# Designing an antibody Fv against an Iodobacter chemoreceptor zinc-binding protein

The binder covers a mostly helical surface of a chemoreceptor zinc-binding domain-containing protein from Iodobacter, where a hydrophobic patch lies among polar and charged side chains.

Target sequence: MGIFSYFFGKEKSKIDTYEPWELGLDLDAAINAHQNWKNRLELYLSENSTENLDPDIISCDDKCDLGKWIYSDKTSSIRSTEQYKTLLAAHKKFHYSAGNVVILSRLGKKEQANSAFENEYKLISEKVVFILDSMKRHTSF

Starting antibody Fv: VH: EVKLVESGEGLVKPGGSLKLSCAASGFDFSKSVMSWVRQTPEKRLDWVAYIINFGGLSYYADTVKGRFTISRDNARNTLYLQMSSLKSEDTAMYYCTRHLYEGKVSGLDVWGTGTTVTVSS VL: DIVMTQSQKFMSTSVGDRVSVTCKASQNVGSYLAWYQQKSGQSPKVVIYSASTRHSGVPDRFTGSGSGTDFTLTISNVQSEDLAEYFCHQYYSSTDTFGGGTKLEIK

In silico complex, binder last:
């Protein structure tokens, strides 16, 4: 997928580097942040966390660093690509599913919160990480 | 003013279908967990279904699972209940309700005026 | 399903009295319990949630108590406007259930 077809064309053949993305997104940091959310929600559900999670903030896909990048001017040249559209949709669903887990937990619906975590959140979280990791491998040839 | 107004009342035969709507106003509908609760002619309250505010995850009472579908349209501030394979036991006043969300609390703090569904041959 | 039992279907009281409406759960529901008031011809209204927390605007003569399986709604200094049916509701399990109701009458 040509999210960075400009780099895979002429300039990619001239560049033999594994530097972070020059488009203003640190892919390793984005992957790590999304994987850390899985651990935070798991602790929250087990009641081993003192963290107050606000589902209204969590459900917003435009407040985290990846979300800010997705909606920034830096992505204007790739917005028509299928890889960008797939990332946008998966990232939005990731935030919604995380918010849903917290809401179900706050409602006292522990089994439904655990099921949403295991059967919805985990699957979309893995998809987001897979997409980001695929972007990283394309730029690090 | 916080308000819930149901519509779609009807008299249907067993096996029939009906769709209920609930118009919400006076609060941020998109941030609310919503439910349908019904009251039978014997005045028993039965929870029917709820739908959470993000992504449309929904949960059903066993007695309606597979026959009823709860849905929401956040852009139109509207909650729906699609009912199919109706039985005489589904005869009730159907209430649209809002879950009290603030903090770690859950109760049904706003109820609509109700709409009547009668299932009779 | 968790069965919620309100053993008294009807209760009679007088203005100024203290009355207690009871609700028993077939399983431990912690504090995930609400009380609703329904006046004739009206929709239910929440009075108490989280077993003992009064909803905004509810007079402080209404108190909720209990946890686990045994819950009580107490109305002190009963007023004529308290004539209603009262329902308990557990929201602990994956399926919400309600008590059968207790109708409070003023004599």
């Amino acid at each position: 997928m040509g999210i960075f077809s400009y780099f895979f064309g002429k300039e990619k053949s001239k560049i033999d580097t594994y530097e972070p993305w020059e488009l203003g997104l640190d892919l390793d940091a984005a992957i790590n942040a999304h994987q850390n959310w899985k651990n935070r929600l798991e602790l929250y559900l087990s009641e081993n966390s003192t963290e107050n999670l606000d589902p209204d903030i969590i459900s917003c896909d435009d407040k985290c660093d990846l979300g800010k990048w997705i909606y920034s001017d830096k992505t204007s040249s790739i917005r028509s690509t299928e890889q960008y559209k797939t990332l946008l949709a998966a990232h939005k669903k990731f935030h919604y599913s995380a918010g849903n887990v917290v809401i179900l937990s706050r409602l006292g619906k522990k089994e439904q919160a655990n099921s949403a975590f295991e059967n919805e959140y985990k699957l979309i979280s893995e998809k987001v990480v897979f997409i980001l990791d695929s972007m990283k491998r394309h730029t690090s040839f | 003013e916080v308000k819930l107004v149901e519509s779609g009342e009807g008299l249907v035969k067993p096996g029939g279908s009906l769709k209920l709507s609930c118009a919400a106003s006076g609060f941020d509908f998109s941030k609310s967990v919503m439910s349908w609760v019904r009251q039978t002619p014997e005045k028993r309250l039965d929870w029917v279904a709820y739908i959470i505010n993000f992504g449309g995850l929904s949960y059903y009472a066993d007695t309606v699972k597979g026959r009823f579908t709860i849905s929401r349209d956040n852009a139109r501030n509207t909650l729906y209940l699609q009912m199919s394979s109706l039985k005489s036991e589904d005869t009730a006043m159907y209430y649209c309700t809002r879950h009290l969300y603030e903090g770690k609390v859950s109760g049904l703090d706003v109820w609509g005026t109700g709409t009547t569904v009668t299932v009779s041959s | 399903d968790i069965v919620m039992t309100q053993s008294q279907k009807f209760m009679s009281t007088s203005v100024g009295d203290r009355v207690s409406v009871t609700c028993k759960a077939s399983q431990n529901v912690g504090s995930y319990l609400a009380w609703y008031q329904q006046k004739s011809g009206q929709s239910p209204k929440v009075v108490i949630y989280s077993a003992s927390t009064r909803h905004s605007g509810v007079p402080d003569r209404f108190t909720g108590s209990g946890s686990g399986t045994d819950f009580t709604l107490t109305i002190s200094n009963v007023q004529s406007e308290d004539l209603a049916e009262y329902f308990c509701h557990q929201y602990y399990s994956s399926t919400d259930t309600f008590g059968g109701g207790t109708k409070l009458e003023i004599k």

Binder residues are marked H: (heavy chain) or L: (light chain) and numbered sequentially along each chain. Unprefixed residues are the target's. The heavy chain covers the patch of I103, L104 and L107, while the light chain meets Q112 and the loop at G108 and K109. All structures and binding outcomes here are predicted by computation, not measured.

Each design is built on, and compared with, the best so far, called the template.

## H:F54→Y + L:D96→I

In CDR-H2, H:F54 lies against P55, S59, Y96, G99, N100 and I103. In CDR-L3, L:D96 forms a salt bridge with K109. What follows from adding a hydroxyl and removing that charge?

Result: The design is predicted to bind more tightly and becomes the template. H:Y54 hydrogen-bonds to S59 and H:N53 now meets I103, while L:I96 only grazes K109. The salt bridge seems dispensable, though neither substitution can be credited alone.

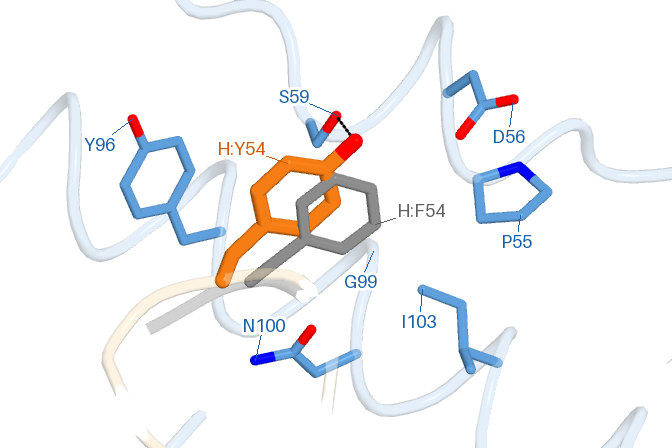
H:F54→Y, with the old side chain gray, the new one orange, and target residues including S59, Y96 and N100 blue. These views use one predicted model apiece and draw its polar contacts as dashes; the discussion ignores those that don't recur across predictions.

## H:I52→L + H:H99→M

H:I52 touches N100, I103 and L104, and H:H99 in CDR-H3 rests on L107. How do leucine and methionine compare?

Result: Predicted affinity is much higher, and both substitutions enter the template. Each keeps its partners. H:L100 and H:V105 replace H:Y101 on L107, and H:G103 gains a backbone hydrogen bond to R106, although H:Y54 loses its bond to S59. Together the changes may settle CDR-H3 more snugly around the nonpolar L107.

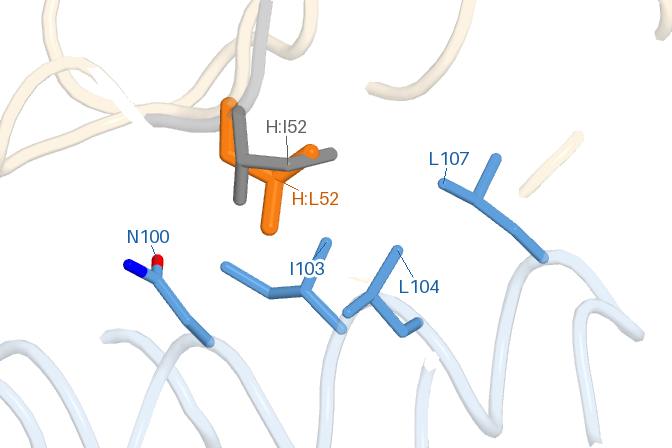
H:I52→L beside N100, I103, L104 and L107.

## H:Y59→S + H:V105→Y

H:Y59 spans L104 and Q112, and H:V105 contacts L107. What if the first shrinks and the second grows?

Result: The calculation strongly disfavors the pair, so the template stays. H:S59 hydrogen-bonds to Q112 but misses L104, H:Y105 finds no lasting contact, and the backbone bond to R106 disappears. Poorer coverage of the two target leucines is a likely cost.

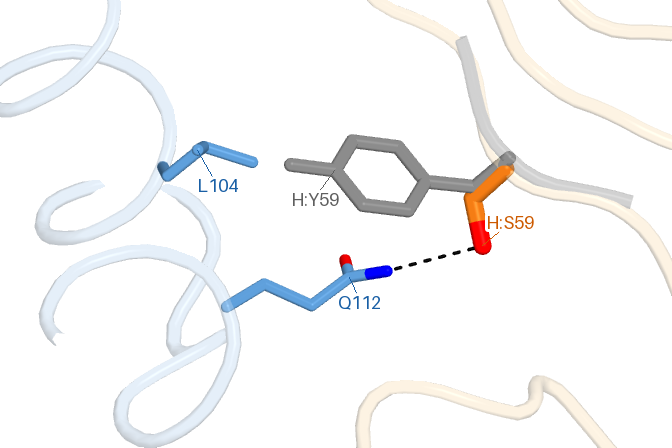
H:Y59→S with L104 and Q112.

## L:Y92→R + L:I96→Y

L:Y92 brushes G108 and K109, and L:I96 just reaches K109. How do arginine and tyrosine fare beside this loop?

Result: This is a poorer predicted binder and is set aside. L:Y96 now leans on K109, while L:R92 remains at the fringe. A positive charge near the lysine, or crowding by the new ring, may outweigh the added contact.

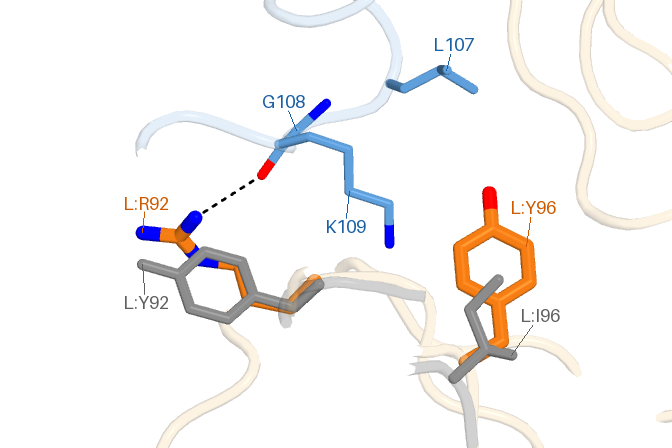
L:Y92→R + L:I96→Y near L107, G108 and K109.

## H:L57→A + H:V105→L

H:L57 sits against N100, and H:V105 against L107. What happens when both stay nonpolar but change size?

Result: The design is predicted to bind far more weakly and is dropped. H:A57 hardly reaches N100, whereas H:L105 still touches L107. Lost packing at N100 is a plausible cause, but a poor fit of the larger leucine cannot be excluded.

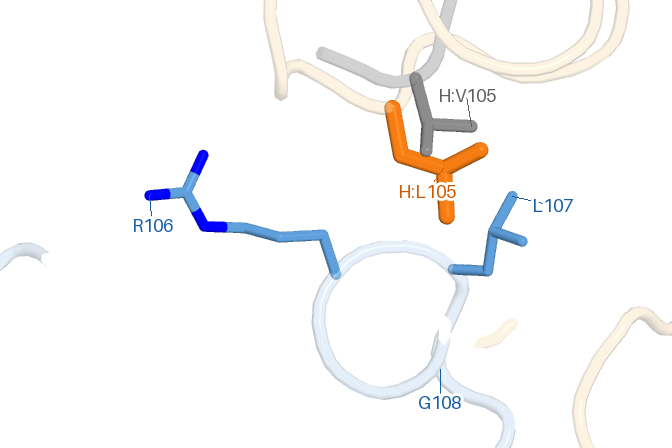
H:V105→L beside R106, L107 and G108.

## H:L100→F + H:G103→S

H:L100 contacts L107, and H:G103 makes the backbone hydrogen bond to R106. What do larger residues do in this part of CDR-H3?

Result: Predicted affinity is lower, and the template stands. H:F100 reaches I103, R106 and L107, and H:S103 touches P55 while keeping the bond. However, H:V33 in CDR-H1 loses L107, so the extra bulk may disturb existing packing.

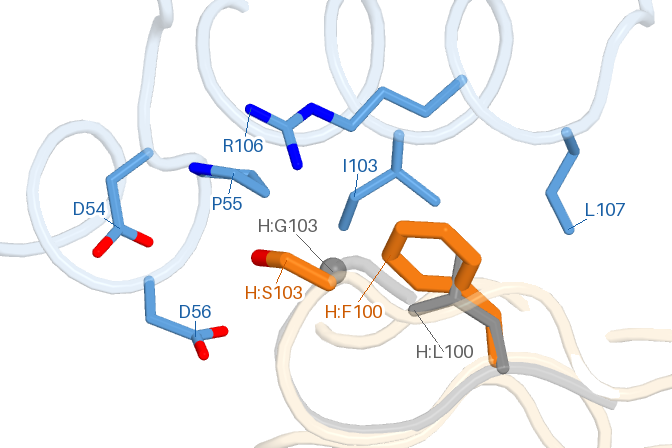
H:L100→F + H:G103→S with P55, I103, R106 and L107.

## L:S52→T + L:S94→N

L:S52 in CDR-L2 has no consistent target contact, while L:S94 touches Q112 and makes a backbone hydrogen bond to it. Do these polar exchanges matter?

Result: Predicted affinity is about the same, and neither is kept. L:T52 stays out of the interface. L:N94 still touches Q112 and hydrogen-bonds to E111, perhaps merely replacing a bond to water.

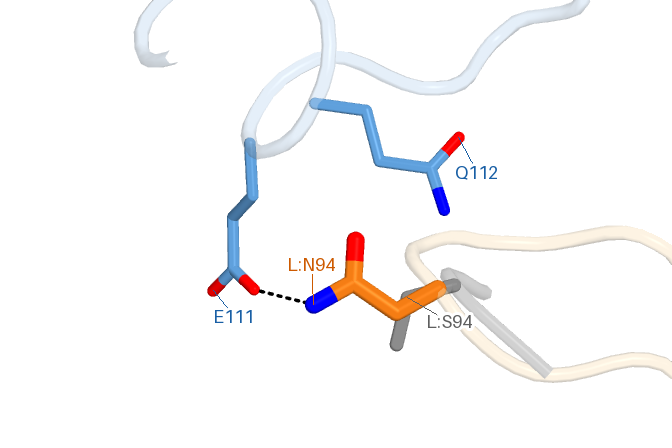
L:S94→N with E111 and Q112.

## H:G55→L + L:S93→G

H:G55 scarcely meets Y96, and L:S93 has a backbone hydrogen bond to K109. What comes of adding one side chain and removing another?

Result: The calculation favors this design, which becomes the template. H:L55 lies on Y96 and S97, H:Y54 regains its bond to S59, and L:G93 keeps the backbone bond. The added nonpolar contact probably helps, though the substitutions are not tested separately.

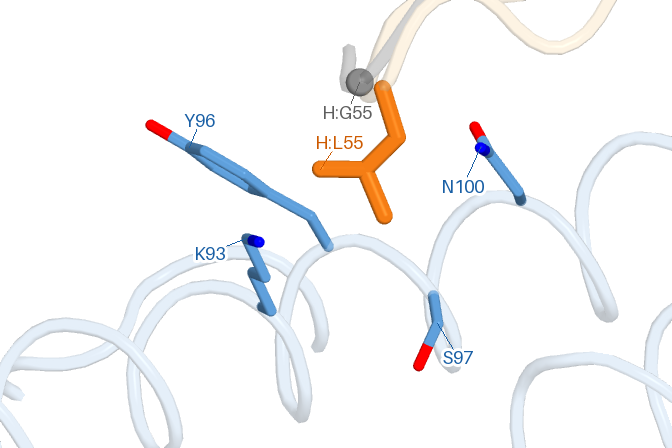
H:G55→L near K93, Y96, S97 and N100.

## H:N53→P + L:Y91→F

H:N53 touches I103, and L:Y91 makes a backbone hydrogen bond to K109. What is the effect of a rigid proline and one fewer hydroxyl?

Result: The calculation has no clear preference, so the template remains. Both interactions persist. H:P53 gains a backbone bond to N100 as H:Y54 loses its own, and that tyrosine switches its hydrogen bond from S59 to D56. These trades may cancel.

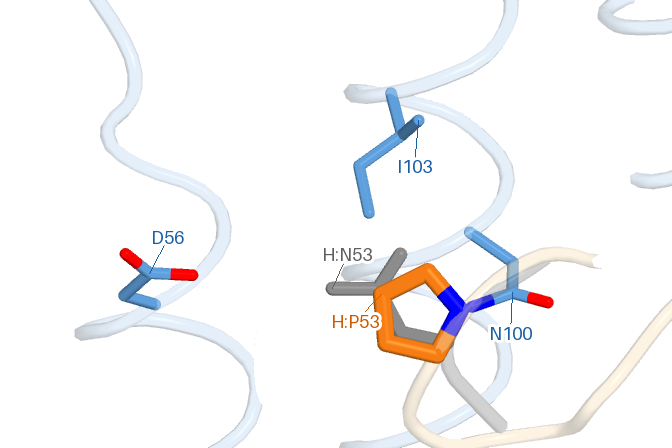
H:N53→P beside D56, N100 and I103.

## H:V105→K + L:S94→N

H:V105 rests on L107, and L:S94 on Q112. How does a charged residue in CDR-H3 combine with the asparagine?

Result: The design is a comparable predicted binder and is not adopted. H:K105 has no stable partner and the backbone bond to R106 is lost, while L:N94 bonds to E111. H:Y101 picks up I103, R106 and L107, which may compensate.

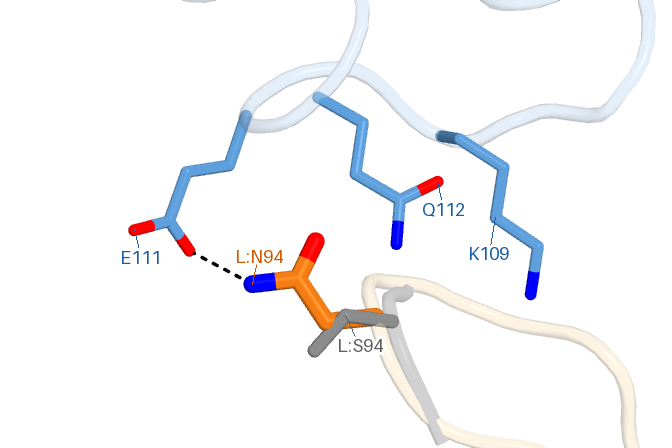
L:S94→N near K109, E111 and Q112.

## H:Y50→R + H:G103→A

H:Y50 lies along K109 and hydrogen-bonds to Q112, while H:G103 bonds to R106. How does the interface respond to arginine and alanine?

Result: The design is strongly disfavored by the calculation and is discarded. No reliable bound arrangement emerges, so its contacts are unknown. Arginine might repel K109, or alanine might restrict the loop, but both ideas are conjecture.

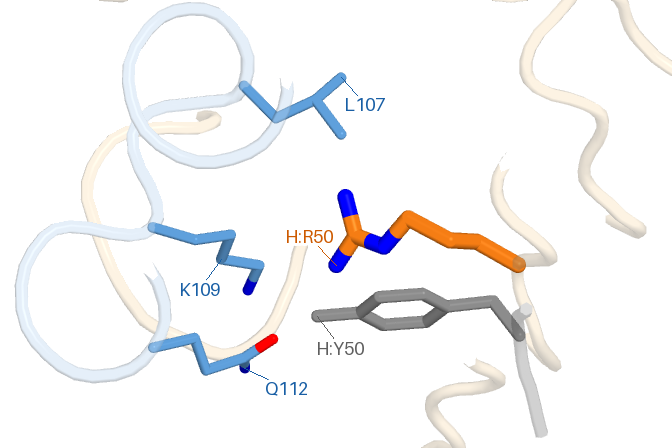
H:Y50→R with L107, K109 and Q112.

## H:E102→S + L:S94→N

H:E102 skims D56, and L:S94 contacts Q112. What happens when the asparagine is paired with removal of an acid near the target's aspartate?

Result: Predicted affinity is essentially unchanged, and the template is retained. H:S102 grazes R106, L:N94 bonds to E111, and H:Y101 bonds to D56. H:L100 and H:V105 leave L107, possibly offsetting those gains.

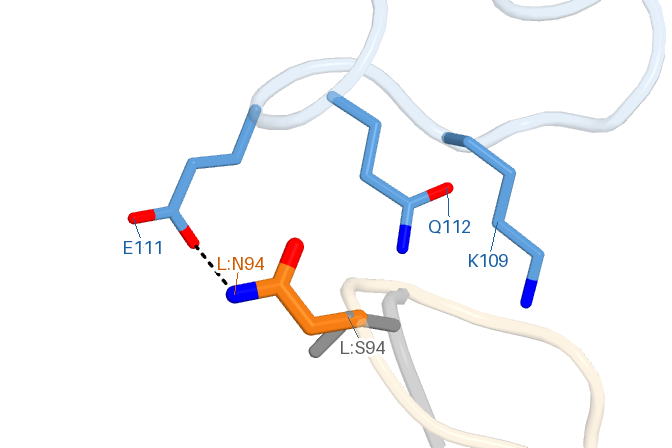
L:S94→N beside K109, E111 and Q112.

## H:N53→P + L:S94→N

H:N53 meets I103, and L:S94 meets Q112. What do these previously tried substitutions do together?

Result: The design is predicted to bind about as tightly as the template, which stays. H:P53 keeps I103, and L:N94 again bonds to E111. H:Y101 takes over L107 from H:L100 and H:V105, suggesting that CDR-H3 has alternative arrangements of similar merit.

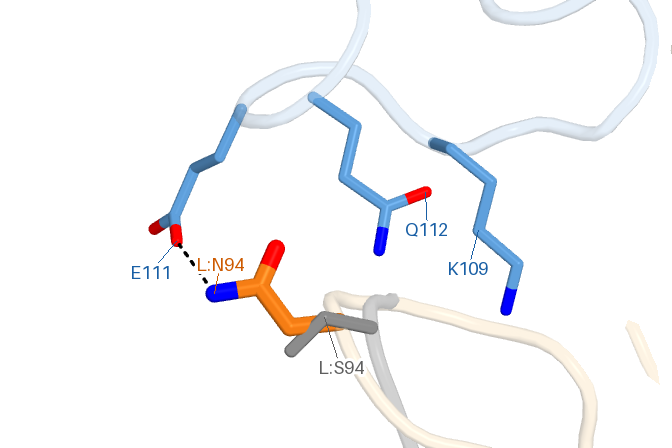
L:S94→N shown with K109, E111 and Q112.

## H:Y59→N + H:L100→F

H:Y59 covers L104 and Q112, and H:L100 touches I103 and L107. What if CDR-H2 gives up a ring and CDR-H3 gains one?

Result: The design is predicted to bind more weakly and is not kept. H:N59 loses L104 and only brushes Q112. H:F100 adds R106, but H:V33 again loses L107. Either loss could contribute.

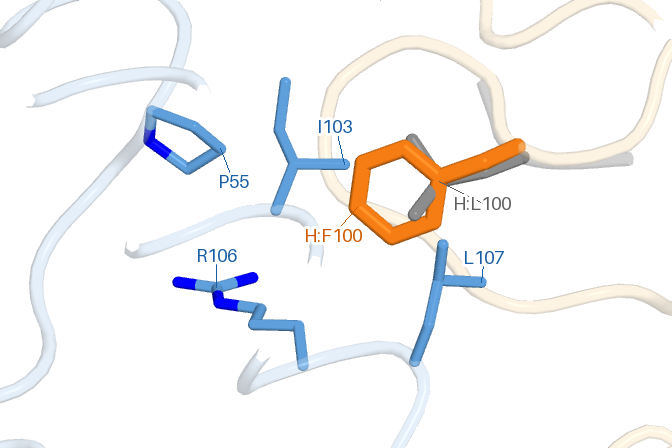
H:L100→F among P55, I103, R106 and L107.

## H:L55→I + H:Y59→L

H:L55 lies on Y96 and S97, and H:Y59 on L104 and Q112. How do two aliphatic replacements perform?

Result: This is a much poorer predicted binder, and the template holds. H:I55 keeps both partners and adds K93. H:L59 touches Q112 but not L104, and both H:Y50 and L:S94 lose interactions with Q112. Hydrophobicity alone seems not to replace the tyrosine, although isoleucine's branching may also carry a cost.

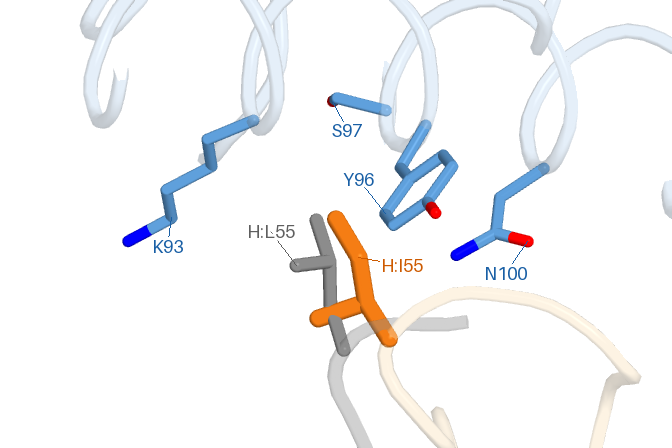
H:L55→I beside K93, Y96, S97 and N100.

## The final design and what the target wants

The best design carries H:I52→L + H:F54→Y + H:G55→L + H:H99→M + L:S93→G + L:D96→I. Its predicted affinity is much higher than the starting Fv's, and its interface is modelled with confidence.

Final sequence: VH: EVKLVESGEGLVKPGGSLKLSCAASGFDFSKSVMSWVRQTPEKRLDWVAYILNYLGLSYYADTVKGRFTISRDNARNTLYLQMSSLKSEDTAMYYCTRMLYEGKVSGLDVWGTGTTVTVSS VL: DIVMTQSQKFMSTSVGDRVSVTCKASQNVGSYLAWYQQKSGQSPKVVIYSASTRHSGVPDRFTGSGSGTDFTLTISNVQSEDLAEYFCHQYYGSTITFGGGTKLEIK

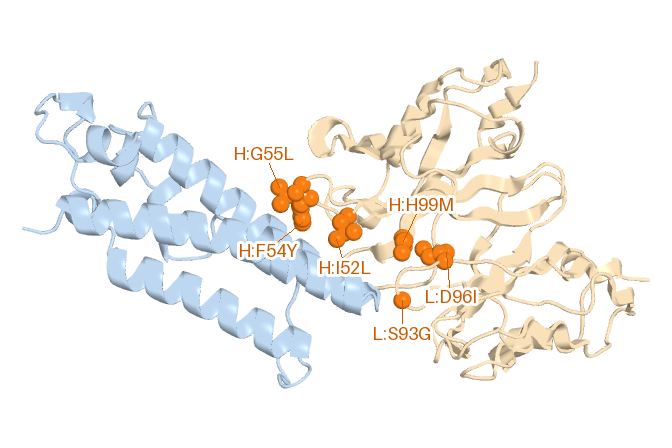
The final complex, with the target pale blue, the binder pale orange and the substituted side chains as orange spheres.

The predictions favor close nonpolar coverage of I103, L104 and L107, supplied by H:V33, H:L52, H:M99, H:L100 and the more replaceable H:V105. H:Y54, H:L55 and H:L57 extend that coverage over Y96 and N100. The tyrosines H:Y50 and H:Y59 hold Q112 while lying on K109 and L104, respectively. K109 takes backbone hydrogen bonds from L:Y91 and L:G93 and appears not to need a salt bridge.

Because substitutions come in pairs, advice on single positions is an inference. The clearest pattern is to keep H:Y59, since every design replacing it loses its contact with L104 and has lower predicted affinity. The predictions also argue against shortening H:L57, enlarging H:L100 to phenylalanine, giving H:G103 a side chain, or placing arginine near K109. An extra hydrogen bond to E111 at the rim brings no evident predicted gain.